# Design review: a minibinder against the PilT protein domain protein of Granulicella tundricola

Target sequence: MDLLLDSHPMLWSMYEPERLSPSVASLIFDRTNRLFASLGSIMDISHKAAFHKLPLVGSNVYKLLEQLRKYDCTILPITQPDVLAATALPLIHGDPFDRLYIAQAQRHRLTILTKDEHMKKYDVQTIW

Starting binder sequence: MEEEARQLFRRALEVLERAERRAARRGGATPREERDAEELREIMADAIAEARRGEPLEETLERMRRVIERLA

This is the structural model for those sequences.
């Protein structure tokens, strides 16, 4: 499967794996699945850490990128088509990064690994 | 080997969850419990990385089994 990691399962797989569902953990562990992460997730994590001064375990962006590399995770750049597709999506909730993830998932035919029930309101596949 | 690794990883998830519940009922984890839980989390991240890259898992799984037994 081609899987897009939401910010939470990304961090949880690295630092708090007990918060993953057994299904999501198995999917991440299975190297026959391709893992993807958005630069939007990295921006979102960095933004929240800076604004709230949260001592996230391993919250250094360089460590996050290095761990994604160790996971053989493809990092998706943010492209102009991604941005245009994201702005065309309904504004159901206020997080601008969510529409970006959904647009990228649609354009790349990815299934989003997410606990967020609000993402189910869009035309994307999600697993938890 | 990969199937056994997946099963051991699921057991590690269960053990961490049970340990968290025990600590919550008691009002906090002991320093030893915190060290063991953190060690298990680190081993689990190592196991994911090694599995994702197709690298040998034998040593990491043995480390995982030992910490699971201490924390179970």

All structures and outcomes here were computed by comparing predicted complexes, and none was measured.

## 1. F9Y and E17R

Together, F9Y and E17R were a likely improvement in predicted binding. Both sat on the binder's first helix. Y9 lay against target A25 and F29, as F9 had. E17 had only grazed target E18, whereas R17 hydrogen-bonded to the backbone of target E18 and L20. Elsewhere, binder I48 reached target I28, and binder E20 lost its salt bridge to target R19.

Replacing an acid near target E18 with a long hydrogen-bond donor plausibly helped, though neither swap was tested alone. This mutant became the parent sequence.

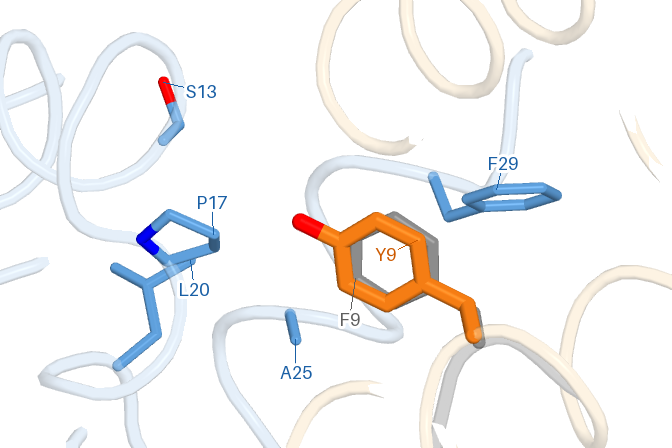
F9Y beside target P17, A25 and F29, with the old side chain in gray, the new one in orange and target residues in blue. In every panel, a dashed line is a polar contact in that particular model; the description keeps to bonds found in a majority of the models.

## 2. R6D

Introducing R6D was predicted to leave binding intact. On the first helix, R6 had made only glancing contact with target S26 and F29. D6 hydrogen-bonded to that serine, and binder R10 picked up target P22. The new contacts brought no clear benefit, which suggested that little depended on position 6. The parent sequence was kept.

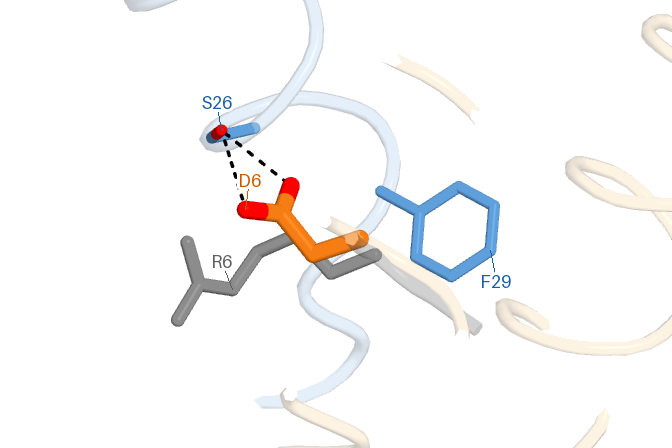
R6D beside target S26 and F29.

## 3. R52F

With R52F, binding was expected to fall far below that of the parent sequence. From the second helix, R52 had hydrogen-bonded to the backbone of target I28, D30, N33 and Y71 while resting against target L35 and Y71. The mutant could not be placed reliably on the target. Phenylalanine has no side-chain donors to offer backbone carbonyls, so the swap probably removed an anchor. It was dropped.

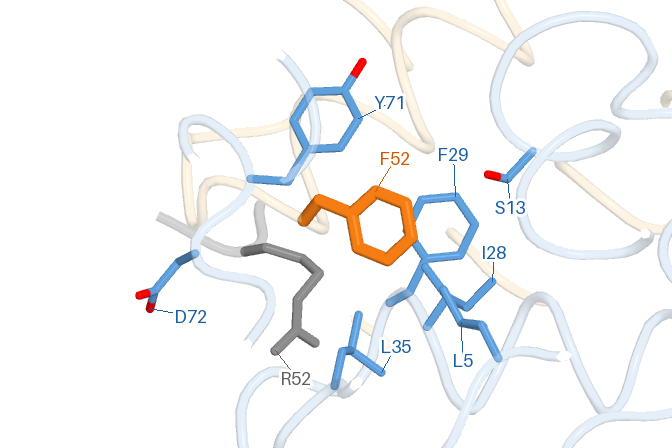
R52F with target I28, F29, L35 and Y71.

## 4. Y9F, A45Q and I48F

As I read the prediction, Y9F with A45Q and I48F was a loss for binding. F9 kept the tyrosine's contacts. On the second helix, Q45 hydrogen-bonded to target Q67, which alanine had scarcely reached. F48 retained the isoleucine's partners, target I28 and Y71, and added target S13, L20, A25 and F29.

These richer contacts did not explain the loss. Crowding by the larger side chains was one possibility. None of the swaps was retained.

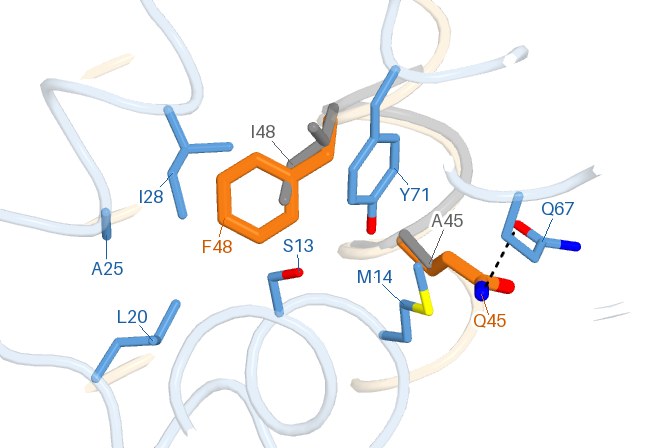
I48F and A45Q among target L20, I28, Q67 and Y71.

## 5. R17L, A47G and R52Q

The combination of R17L, A47G and R52Q was likely a setback for modelled binding. The binder adopted a different pose, without the backbone hydrogen bonds its two arginines had supplied. L17 now met target A86 and P96, and Q52 met target L65. A47 had brushed target F29, but G47 had no lasting contact. Losing the arginines may have released the original pose, and glycine may have loosened the second helix. The parent sequence stood.

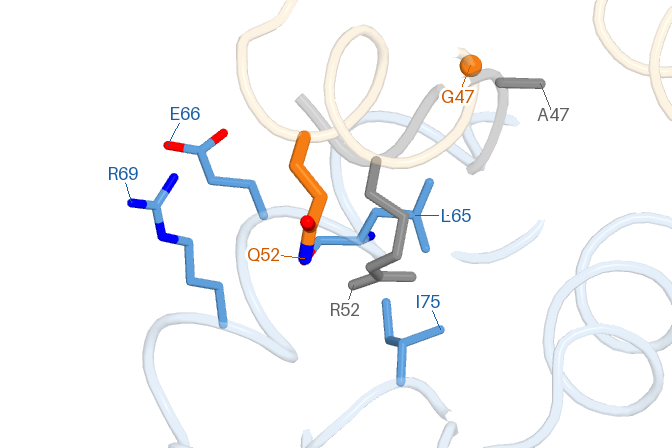
R52Q and A47G near target L65, E66 and R69, with the old binder laid onto the new pose.

## 6. A51L

Introducing A51L left computed binding about where it had been. On the second helix, leucine kept the alanine's contact with target F29 and extended to target D30. Binder E2 gained a salt bridge to target R31, while binder Y9 lost touch with target A25. The position appeared to have room for a larger side chain without rewarding it, and the swap was not carried forward.

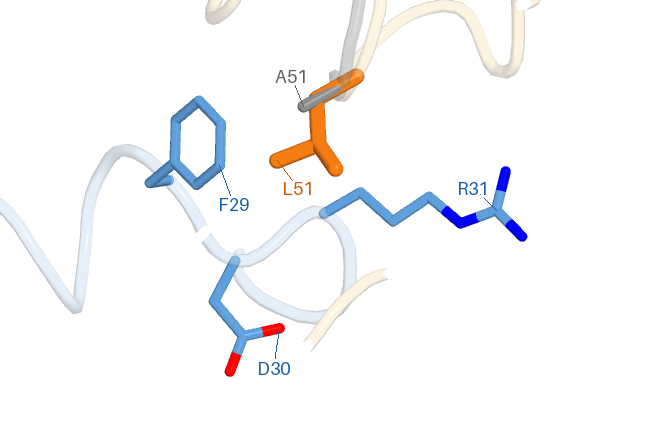
A51L beside target F29, D30 and R31.

## 7. R17L, A45W and G54D

Once R17L, A45W and G54D were in place, binding was expected to drop sharply relative to the parent sequence. L17 touched target E18 but gave up the arginine's backbone hydrogen bonds. W45 pressed against target M14, Q67, K70 and Y71, where alanine had made little contact. In a binder loop, D54 formed a salt bridge with target R31, which glycine had only skimmed.

The lost bonds, the tryptophan's bulk or the removal of a flexible loop glycine could each have outweighed those additions. The mutant was set aside.

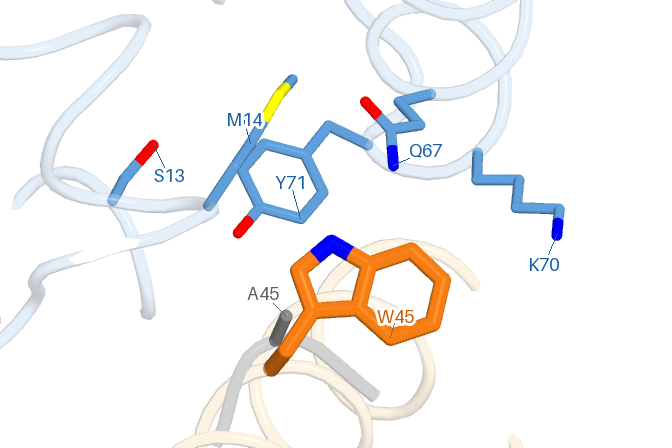
A45W among target M14, Q67, K70 and Y71.

## 8. E2D, L13Y and R17E

To my eye, E2D with L13Y and R17E was a large loss for predicted binding. All three lay on the first helix. D2 lost a faint contact with target R31, and Y13 lay across target E18, L20, S21 and P22, where leucine had touched target P17. E17 made no stable contact in place of the arginine's backbone bonds. Returning an acid to the neighborhood of target E18 was a plausible cost, but it could not be separated from the other swaps. All were discarded.

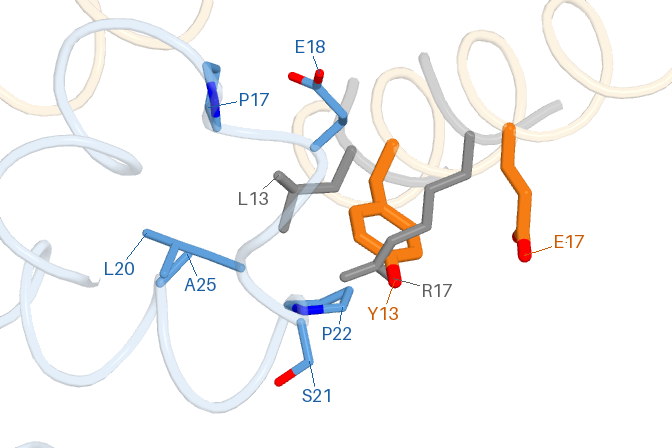
L13Y and R17E near target P17, E18, L20 and P22.

## 9. L13K and A51L

L13K with A51L was likely a major setback for computed binding. L51 still touched target F29. K13 left target P17 and hydrogen-bonded to the backbone of target E18 and L20, while binder R17 lost its bonds to those same residues.

Because A51L alone had been neutral, suspicion fell on L13K. The lysine seemed to compete with R17 for a site already served, while sacrificing a nonpolar contact. The parent sequence was unchanged.

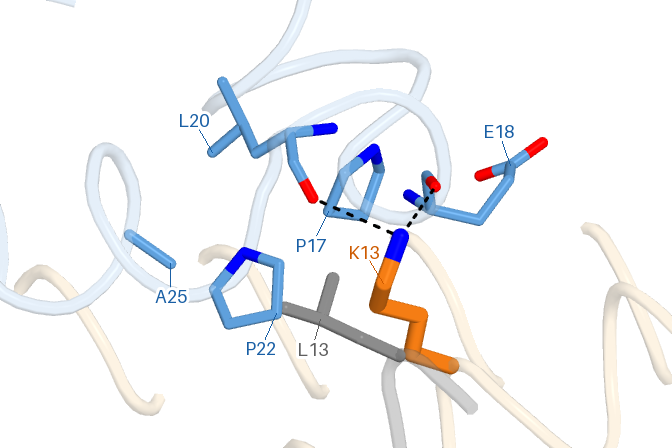
L13K beside target P17, E18 and L20.

## 10. E20D, M44L and A49L

Introducing E20D, M44L and A49L was predicted to lower binding greatly. Binder D20, like the glutamate before it, held a negative charge close to target E18. On the second helix, L44 kept the methionine's contact with target P17. L49 touched target K70 but no longer target Y71, and binder I48 lost target I28. A larger residue at 49 may have propped the helix away from the surface, although no mutant isolated it. These swaps were not kept.

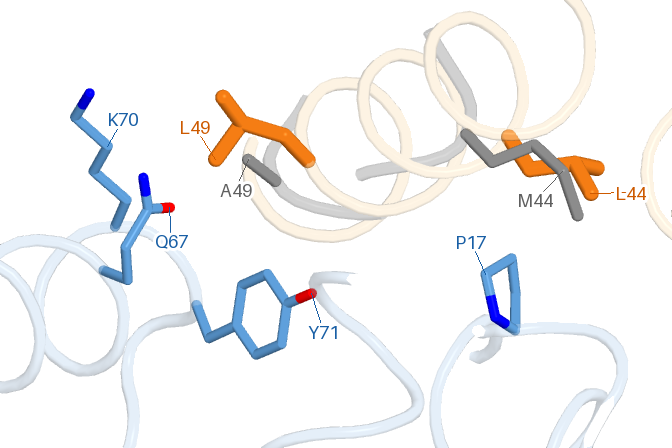
A49L and M44L with target P17, K70 and Y71.

## 11. L13M

With L13M, binding was expected to increase over the parent sequence. Leucine had rested on target P17, whereas methionine lay against target E18, L20 and A25, and binder R17 kept its hydrogen bonds. A flexible, unbranched nonpolar chain apparently fitted this patch without the competing charge of lysine or the rigid bulk of tyrosine. The mutant became the parent sequence, adding L13M to F9Y and E17R.

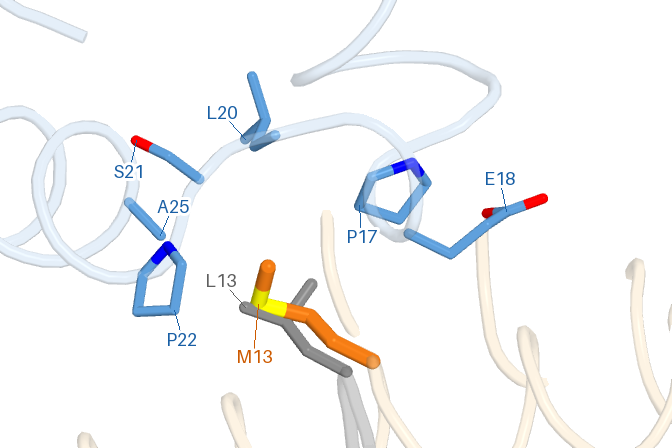
L13M among target P17, E18, L20 and A25.

## 12. R10L, E20N and E62R

The way I saw it, R10L with E20N and E62R was a gain for modelled binding. On the first helix, L10 settled against target P22, which arginine had hardly touched. Binder N20 replaced a like-charge pairing with a hydrogen bond to target E18. Position 62, on the third helix, had no consistent target contact before or after.

Better nonpolar packing and relief of repulsion were both reasonable explanations, but their shares were unknown. All three swaps entered the parent sequence.

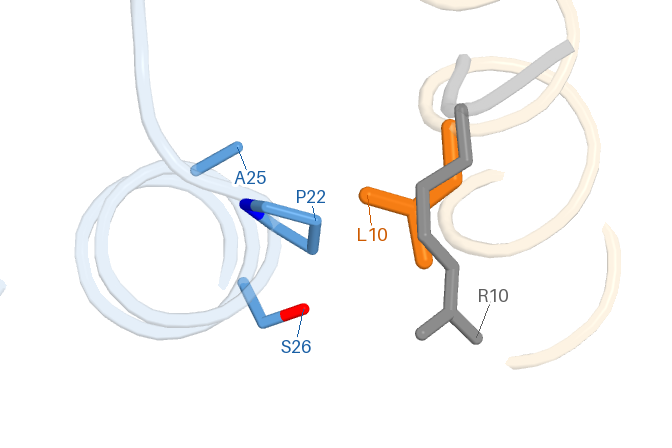
R10L beside target P22, A25 and S26.

## 13. L10G, A51I and R52L

The set of L10G, A51I and R52L was likely a severe setback for predicted binding. G10 gave up the contact with target P22. I51 stayed against target F29 and gained a backbone hydrogen bond to target R31. L52 kept only the packing against target Y71, losing all the arginine's hydrogen bonds. The result agreed with R52 being an anchor, though glycine in the first helix could also have hurt. The parent sequence was retained.

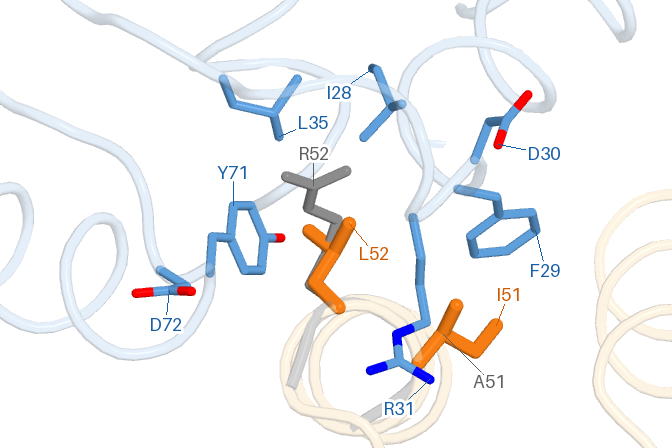
R52L and A51I among target F29, R31, L35 and Y71.

## 14. R41M

Introducing R41M lowered computed binding steeply. On the second helix, R41 had lain against target P17 and formed a salt bridge with target E18. The pose shifted in the mutant, with M41 meeting target M10 and V57, and binder A5, Y9 and M13 each losing a contact. Methionine offered a long chain but no charge, so the arginine's charged tip probably helped hold the binder in register. The swap was rejected.

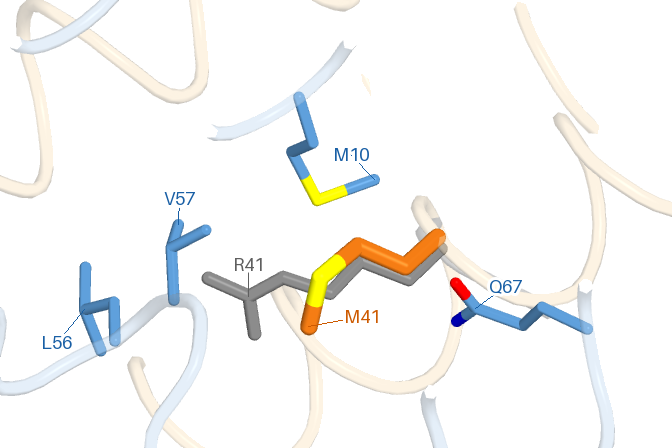
R41M near target M10, L56 and V57, with the old binder laid onto the new pose.

## 15. L16K

For the L16K mutant, binding was expected to stay level with the parent sequence. On the first helix, lysine kept the leucine's contact with target E18, added a salt bridge to it and reached target P17. Binder R41 meanwhile lost its own hold on those residues and turned to target M14 and Y15. One cation seemed simply to have taken over from another. The parent sequence kept L16.

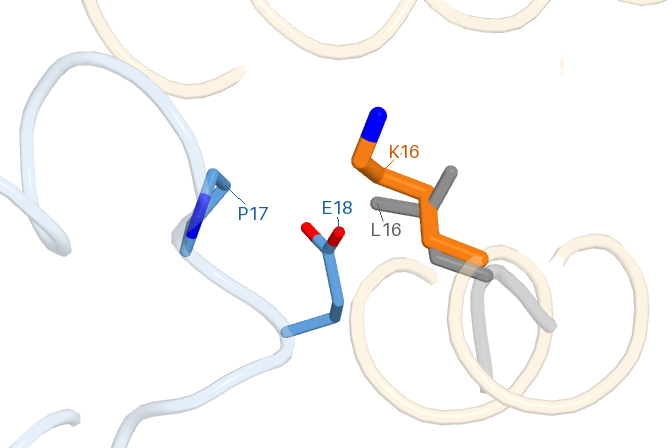
L16K beside target P17 and E18.

## 16. I48L

In my reading, I48L was a non-event for predicted binding. On the second helix, leucine preserved the contacts with target I28 and Y71 and added target F29. The site appeared to accept either of these equally sized aliphatic side chains, and the parent sequence kept isoleucine.

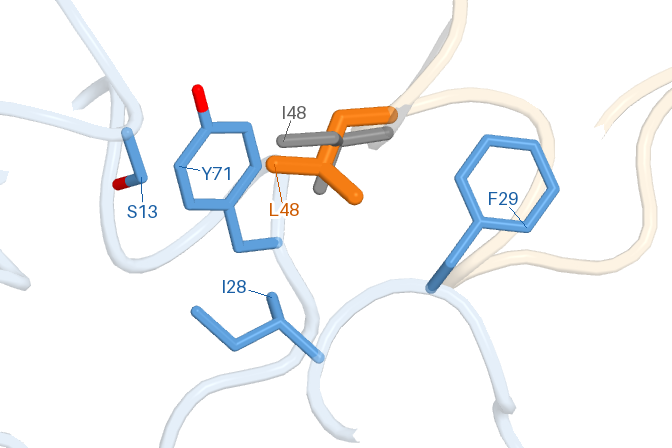
I48L among target I28, F29 and Y71.

## 17. A45L and R52M

A45L with R52M was likely a heavy setback for modelled binding. L45 made fuller contact with target M14, Q67 and Y71 than alanine had. M52 lay against target R31, L35 and Y71 but made none of the arginine's hydrogen bonds. Binder A49 also lost target Y71, and binder R53 lost target K70. Packing alone seemed insufficient at 52, although bulk at 45 may have contributed. Neither swap was adopted.

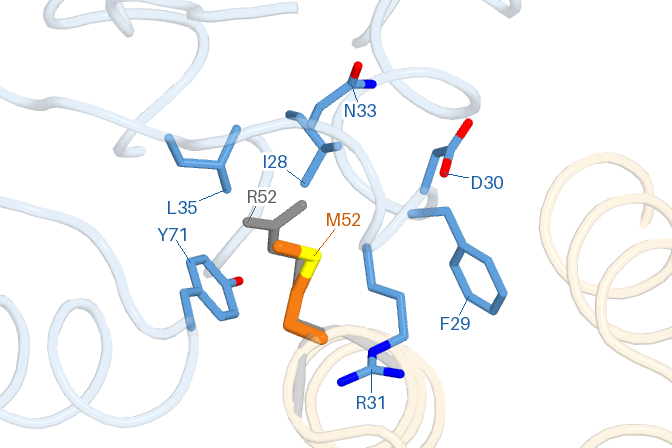
R52M among target I28, D30, N33, L35 and Y71.

## The final design and what the predictions favored

The best design came from mutant 12 and carried F9Y, R10L, L13M, E17R, E20N and E62R. Its predicted binding was far better than that of the starting binder, and its interface was modelled with confidence.

Final binder sequence: MEEEARQLYLRAMEVLRRANRRAARRGGATPREERDAEELREIMADAIAEARRGEPLEETLRRMRRVIERLA

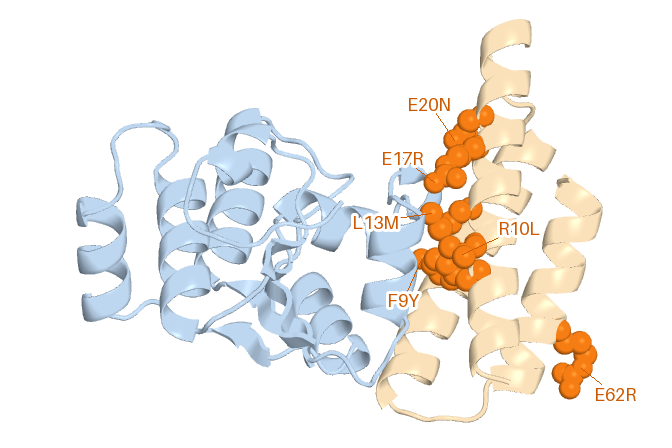
The final complex, with the target in pale blue, the binder in pale orange and side chains that differ from the start as orange spheres.

The predictions favored arginine at binder positions 52, 41 and 17. R52 bonded to the backbone of target I28, D30, N33 and Y71, and every mutant lacking it fared worse. R41 paired with target E18 and appeared to steady the pose. R17 bonded to the backbone of target E18 and L20, although its support came only from combined swaps.

Around these, the predictions favored methionine at binder position 13 and, as part of one combined change, leucine at 10 against target P22 and neutral asparagine at 20 beside target E18. Binder A5, an aromatic ring at 9 and A51 covered target F29, binder M44 covered target P17, and either isoleucine or leucine at 48 suited target I28 and Y71.

The predictions argued against nonpolar replacements for R41 or R52 and against lysine at 13. More tentatively, they disfavored acids at 17 and 20, an aromatic ring at 48 and larger residues in place of A45 or A49. Extra contacts at binder positions 6, 16 and 51 earned nothing on their own. The favored binder kept its arginines engaged and filled the space around them with side chains of modest bulk.